User: A loop phenylalanine of Methyltransferase type 11, from Cyanophyceae, sits among side chains from all three helices of this minibinder.

Target: MKTPVVQQQYNQMAQDYDRRWQHYTHPTLRFLLDWADLHPDEQVLDVGCGTGELERFQLAVQPHQVIHGIDLAEAMIATARKKCASWPQVCFQVAKAEALPYADQTFDVILSASAFHYFPDPVAALIDMKRVLKPGGRIVILDWCRDFLWCRLCDLWLKWRDPAHHNCYTQQELASFFQQAGLQVNASQRKRFGFFWGLMIATAVKEVGIEDGSSMG

Starting binder: MLEELEREFEELFKDMSEDEAAEFLRDEFEIAAKTMGFTPEEVKIFKKLLDKFIEVMEKLFERREKQ

Backbone model:
């Protein structure tokens, strides 16, 4: 049973979380959104949406963008729903990346920011992302990159300290995961944010399904 | 390790003065400690690491001046 006091504590924790991470999330999410180059009529899925900061940033400039967000953490989803309550076309759900609650070929673009290192089965997650992606659609992953010295050290430290942490990957490993999922890597880059945050970003494309010759009659 | 760190510093600080680089490192360490929610004991260890990084940075700037 949740009381007004318990709800206020959740709201304060969410504000504290966003405040602590803002020096990371603001520049990295702006970079992701610039890279993804979303068009207003594209349907977007955000896998690992956290407290909905990506959604808030995008909806501030494209208020009618259709965005769905999923995260495994109920508290994150509750916060995201409250944060984005003024935008009725935004939907948030609790879900696993490996079992997305959407029909095949629903989304034009799938984004995942700073969440991929938490996925216990990255290839299974990408396979399900491919399922819900339209033919010719794209997936953009932004995450910590173990090619950077500090990410390697932080990955070791997090494995020791944080039981939720799974694995940081190299740029080559991410490309391999895309290929194993049957996705074609279109563009990839490594980028440093400040001193400690070495990231990678990659776009992979789902093959355009070729229907019989009737598709263009 | 030390060679890789030196290469990263050279790239990172190529357009900074020594004073700017030192301030950057101190600011980045402080921000990271707050972001990660380090305990006081972790902060102590992190500050020792910062001191060592400042020493490496200072040696790199000495070499740059000799060129």
């Amino acid at each position: 049973m949740k009381t007004p006091v318990v709800q206020q504590q959740y709201n304060q924790m969410a504000q504290d979380y966003d405040r602590r991470w803002q020096h990371y999330t603001h520049p990295t999410l702006r970079f992701l959104l610039d890279w993804a180059d979303l068009h207003p009529d594209e349907q977007v899925l955000d896998v690992g949406c956290g407290t909905g900061e990506l959604e808030r940033f995008q909806l501030a400039v494209q208020p009618h963008q259709v965005i769905h967000g999923i995260d495994l953490a109920e508290a994150m989803i509750a916060t995201a729903r409250k944060k984005c309550a003024s935008w009725p076309q935004v939907c948030f759900q609790v879900a696993k990346a490996e079992a997305l609650p959407y029909a095949d070929q629903t989304f034009d673009v799938i984004l995942s920011a700073s969440a991929f290192h938490y996925f216990p089965d990255p290839v299974a997650a990408l396979i399900d992302m491919k399922r819900v992606l339209k033919p010719g659609g794209r997936i953009v992953i932004l995450d910590w990159c173990r090619d950077f010295l500090w990410c390697r050290l932080c990955d070791l430290w997090l494995k020791w300290r944080d039981p939720a942490h799974h694995n940081c990957y190299t740029q080559q490993e991410l490309a391999s995961f895309f290929q194993q999922a049957g996705l074609q890597v279109n563009a990839s880059q490594r980028k440093r944010f400040g001193f400690f945050w070495g990231l990678m970003i990659a776009t992979a494309v789902k093959e355009v399904g070729i229907e019989d010759g009737s598709s263009m009659g | 390790m030390l060679e890789e760190l030196e290469r990263e510093f050279e790239e990172l600080f190529k357009d900074m003065s020594e004073d700017e680089a030192a301030e950057f490192l101190r600011d980045e360490f402080e921000i990271a400690a707050k972001t990660m929610g380090f305990t006081p004991e972790e902060v102590k260890i992190f500050k020792k690491l910062l001191d060592k990084f400042i020493e490496v940075m200072e040696k790199l700037f000495e070499r740059r001046e000799k060129q």

What surrounds that residue?

Model: Target F195 meets binder F9, L12, F24, L25, E28 and F53. Elsewhere, binder E4, E8 and E42 form salt bridges with target R152, R192 and R161, respectively. Every structure and binding effect here is computed, not measured.

User: Does the L12A+F24A mutant still hold onto the target as well as before?

Model: Yes, about as well, by prediction. Shortening these residues in helices 1 and 2 removes most of their packing against target G194 and F195. The binder shifts and its D27 gains a hydrogen bond to target Y24, which may compensate. The starting design remains the current lead.

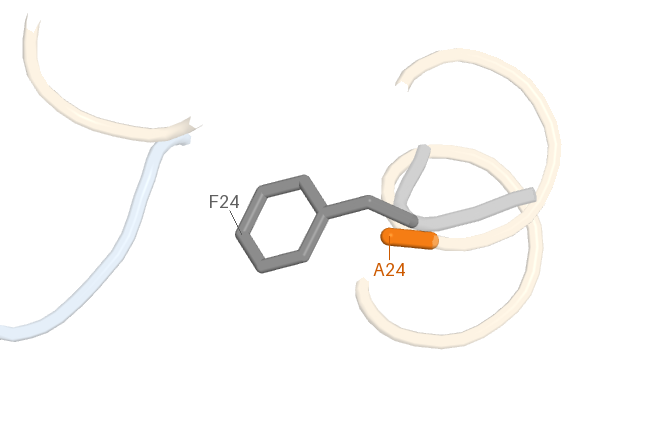
F24A is shown with the old binder laid onto the new pose, old side chain gray and new orange, with no target residue (otherwise blue) close enough to draw. These views use one predicted model apiece and draw its polar contacts as dashes; the text counts only contacts that most of the models share.

User: What is the expected affinity change for L25Y+E28M?

Model: A large predicted decrease. Both original helix 2 residues rest against target F195, and E28 hydrogen-bonds to its backbone. Methionine's side chain cannot replace that bond well, a possible cause, though the mutant has no reliable modelled placement.

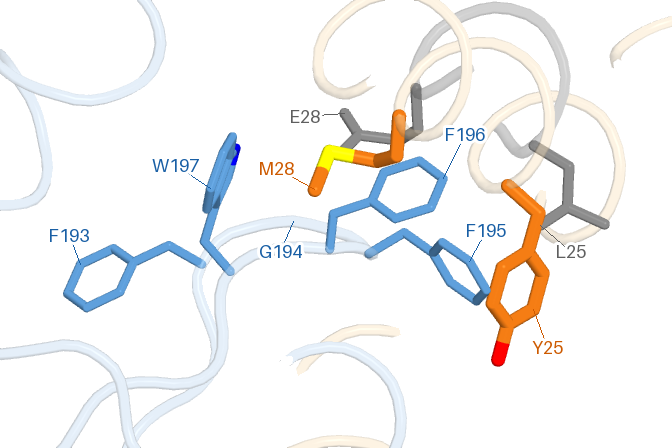
L25Y+E28M is laid onto the earlier pose beside target G194, F195 and F196.

User: So if I introduce F24A+F29E, does binding go down?

Model: Yes, predicted binding drops sharply. In helix 2, F24 normally covers target G194 and F195, while F29 meets target F196. The mutant's position is uncertain, but since F24A is tolerated alongside L12A, suspicion falls on placing a charge beside that aromatic ring.

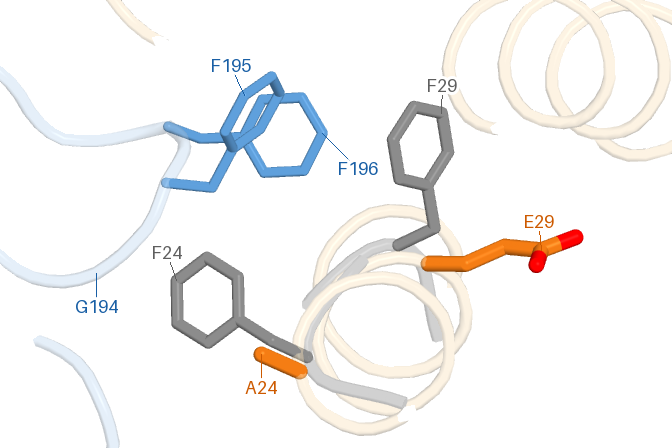
F24A+F29E is overlaid on the earlier pose near target G194, F195 and F196.

User: How would K34Y+E42Q change the binder's engagement with the target?

Model: It greatly weakens modelled engagement, leaving no dependable pose. K34, in helix 2, only grazes target R20, whereas E42, in helix 3, pairs with target R161. Neutral glutamine cannot keep that salt bridge, which may explain the loss.

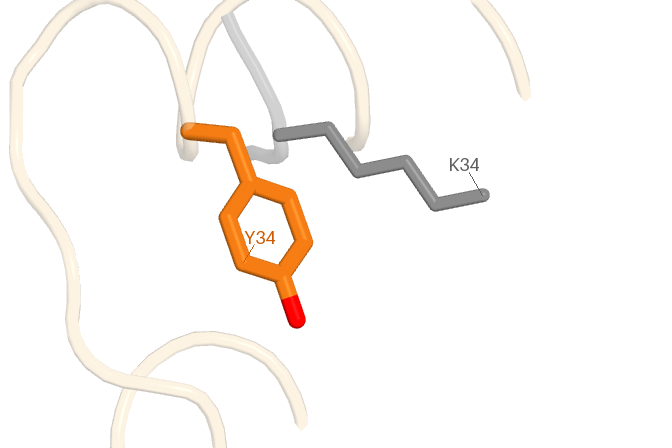
K34Y is laid onto the earlier pose, with no target residue near enough to draw.

User: Does K34L+E42K hold on as well as the current lead?

Model: No, it is predicted to hold on far less well. Its contacts cannot be trusted, but lysine at binder position 42 would face target R161 with a like charge, plausibly turning attraction into repulsion.

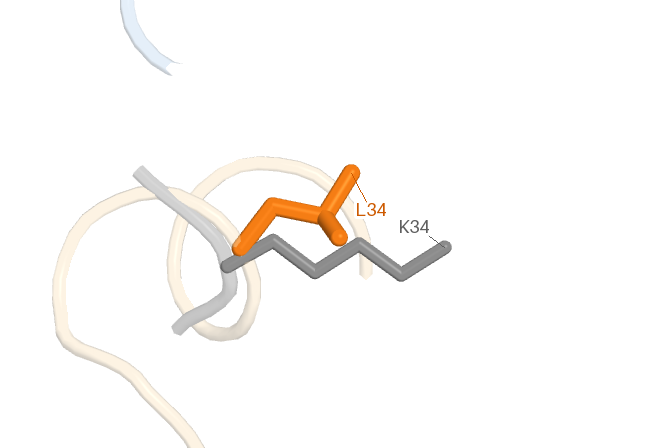
K34L is overlaid on the earlier pose, with no target residue in drawing range.

User: What affinity change is expected for L5F+F24P?

Model: A steep computed decrease, with no convincing bound arrangement. L5, in helix 1, normally touches target L149, and F24 lies against the target's F195 loop. Proline may distort helix 2, although the bulkier residue at position 5 could also contribute.

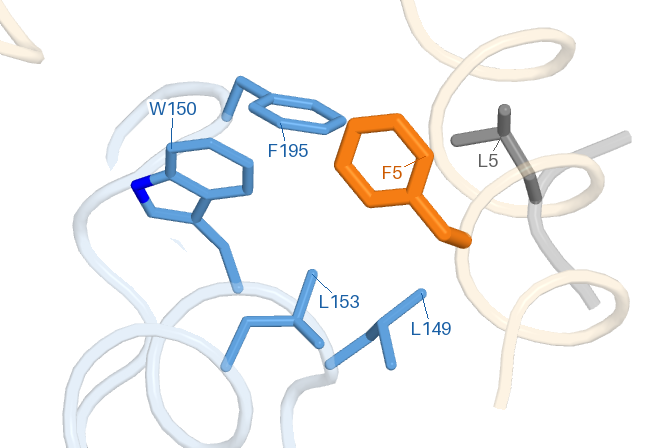
L5F appears with target L149, W150, L153 and F195.

User: If I introduce E4Q+E28T, does binding go down?

Model: Yes, it drops heavily in the prediction. Glutamine removes the helix 1 charge that pairs with target R152, and threonine may be too short to reach the target's F195 backbone as E28 does. Without a credible pose, both explanations are tentative.

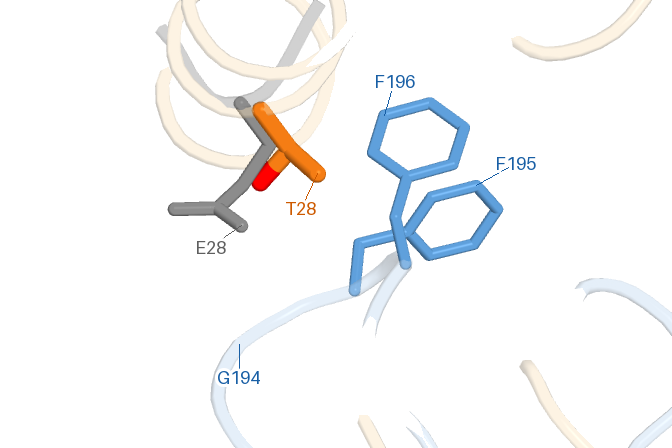
E28T is laid onto the earlier pose beside target G194, F195 and F196.

User: How would A32Y+K34Y change engagement?

Model: It greatly strengthens predicted engagement, and this mutant becomes the current lead. In helix 2, A32 touches only target F196, while Y32 also reaches W150 and W197 and hydrogen-bonds to W150. Binder Y34 settles against target R20, which lysine merely brushes. Tyrosine's ring and hydroxyl seem well suited to the aromatic patch, though neither mutation is tested alone.

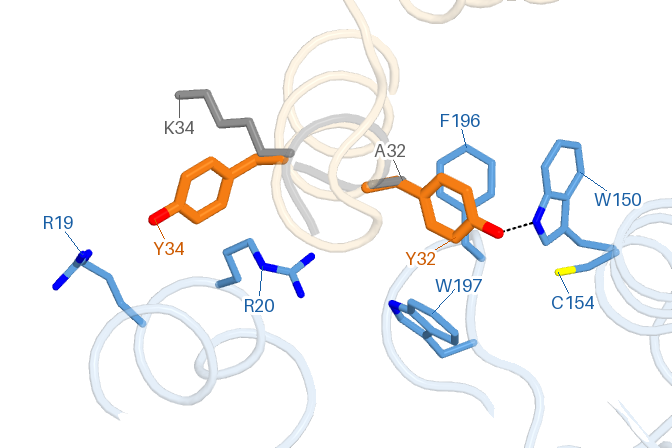
A32Y+K34Y appears with target R20, W150, F196 and W197.

User: Does adding L12W+Y34M preserve that hold?

Model: No, it is expected to hold on less well. Binder W12 keeps leucine's contacts with target R192 and F195 and adds G194, but M34 only skims target R20 and H23. Binder L5 and F24 also lose contacts with the F195 loop. These losses may outweigh the packing gained elsewhere.

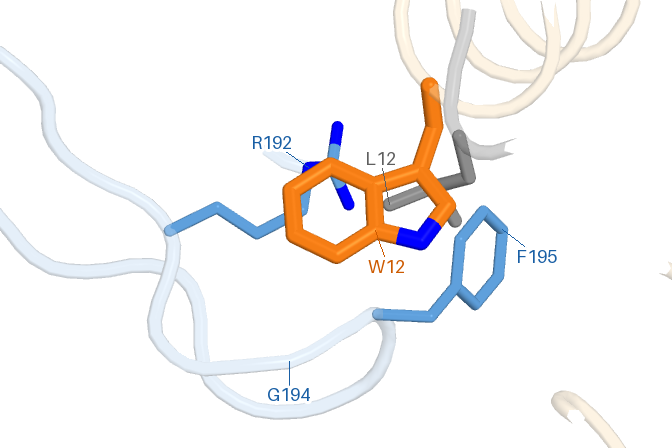
L12W is shown beside target R192, G194 and F195.

User: What is the expected affinity change for L5I+F53M?

Model: A predicted decrease. Binder I5 keeps target L149 but loses F195, while M53, in helix 3, retains target F195 and adds W150. Both remain hydrophobic, so side-chain shape around F195 may be what matters.

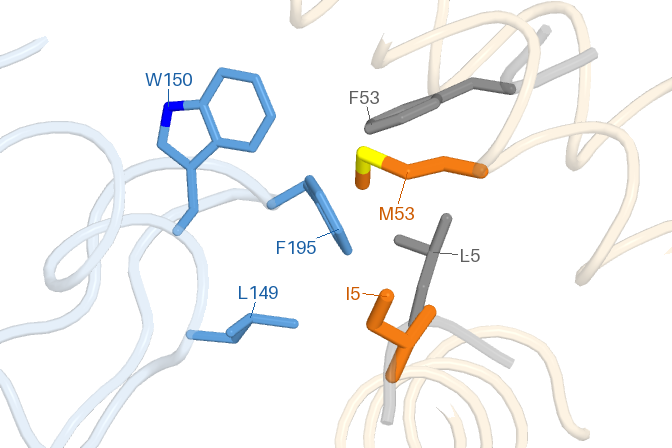
L5I+F53M appears with target L149, W150 and F195.

User: So with F9W+F29Q, does binding go down?

Model: Yes, modelled binding falls a long way. In helix 1, W9 loses phenylalanine's contact with target F195, although Q29 still touches target F196. The binder shifts, gaining some contacts but breaking the links from its E4 to target R152 and its Y32 to target W150. As with F29E, a polar residue may suit position 29 poorly.

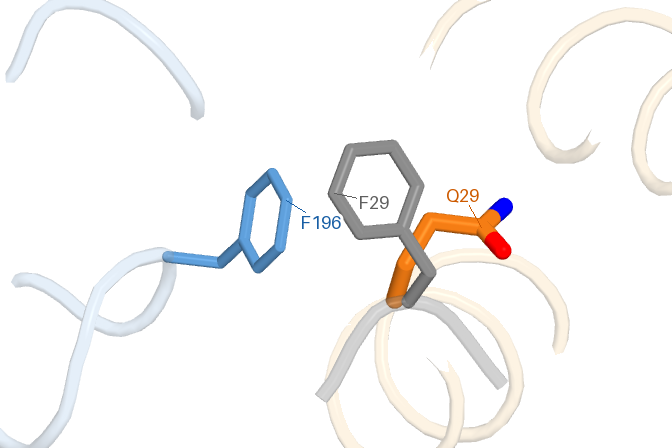
F29Q is shown beside target F196, with the old binder laid onto the new pose.

User: How would L5F+E8D affect engagement?

Model: It weakens computed engagement. In helix 1, D8 preserves the salt bridge to target R192. Binder F5 keeps target F195 but gives up L149, and binder F9 loses its own contact with F195, suggesting that the new ring crowds its neighbour.

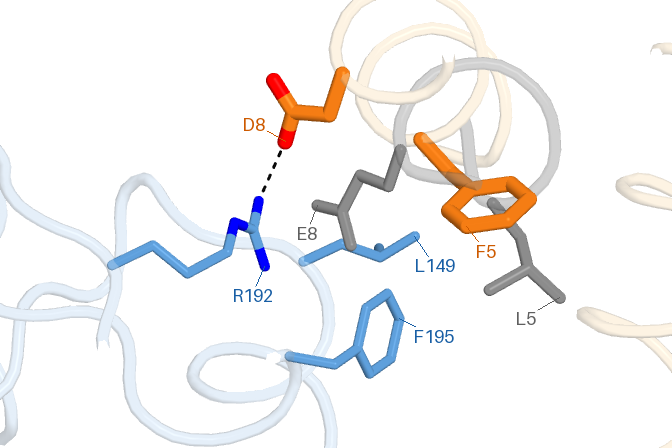
L5F+E8D appears with target L149, R192 and F195.

User: Does T35D+F53V still hold on as well?

Model: No, its predicted hold is much weaker. In helix 2, D35 trades threonine's hydrogen bond to the target's R20 backbone for bonds to target H23 and the Y24 backbone. Binder V53 still meets target F195. The contacts alone do not explain so large a loss.

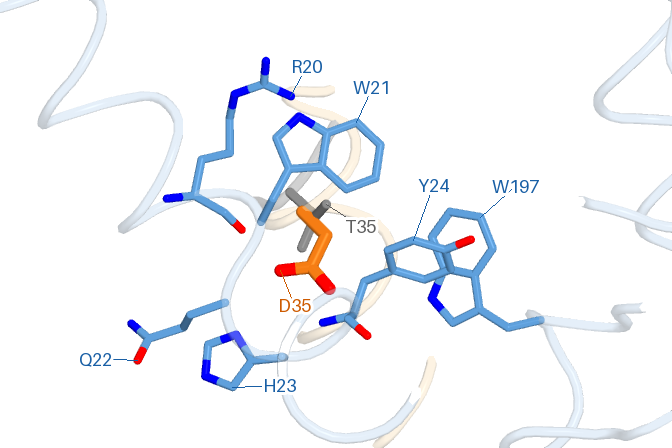
T35D is shown among target R20, W21, H23 and Y24.

User: What affinity change should I expect from E4D+E42Q?

Model: A large computed decrease. Neither new residue keeps a stable contact, so the salt bridges to target R152 and R161 disappear. Aspartate probably lacks the reach, and glutamine lacks the charge.

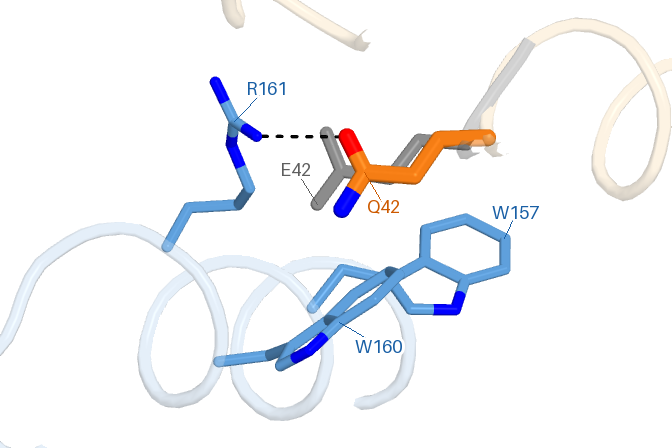
E42Q appears with target W157, W160 and R161.

User: If I introduce E28D+I31M, does binding go down?

Model: No, predicted binding goes up, making this the current lead. In helix 2, D28 gives up some packing but hydrogen-bonds to the backbone of target F196 as well as F195. Binder M31 rests on target H23, as isoleucine does. The shorter acid may fit the loop backbone better, though methionine could share the credit.

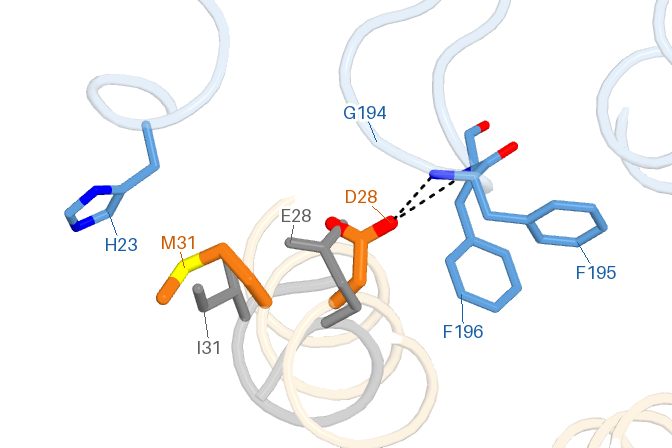
E28D+I31M is shown with target H23, G194, F195 and F196.

User: Which design is best overall?

Model: The one carrying E28D+I31M+A32Y+K34Y, predicted to bind far better than the start, with a confidently modelled interface.

Its sequence: MLEELEREFEELFKDMSEDEAAEFLRDDFEMYAYTMGFTPEEVKIFKKLLDKFIEVMEKLFERREKQ

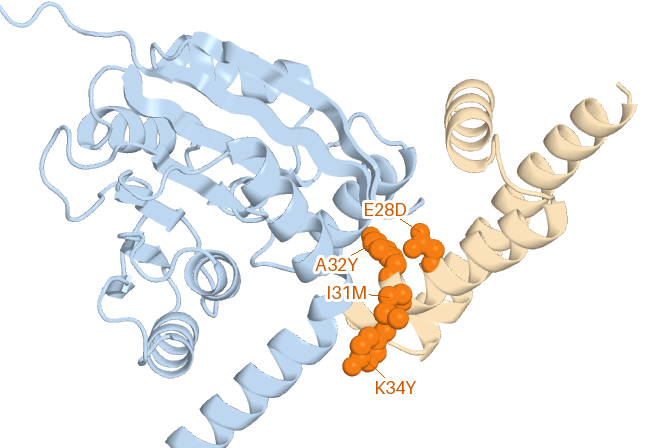
The whole final complex shows the target in pale blue and the binder in pale orange, with side chains that differ from the start as orange spheres.

User: What does this target want from a binder?

Model: The predictions favor hydrophobic cover for target F195, F196 and W150, using binder L5, F9, L25, F29 and F53, plus a tyrosine at 32 that both packs and hydrogen-bonds. Along helix 2, they favor aspartate at 28 facing the loop backbone, methionine at 31 against target H23, and tyrosine at 34 and threonine at 35 beside target R20. Glutamates at binder positions 4, 8 and 42 complement the target's arginines.

Because the mutations come in pairs, individual preferences are inferences. Binder L12 and F24 appear to tolerate alanine, but the predictions discourage losing the negative charge at 28 or 42, polar residues at 29, proline within helix 2, and reshaping the leucine at 5.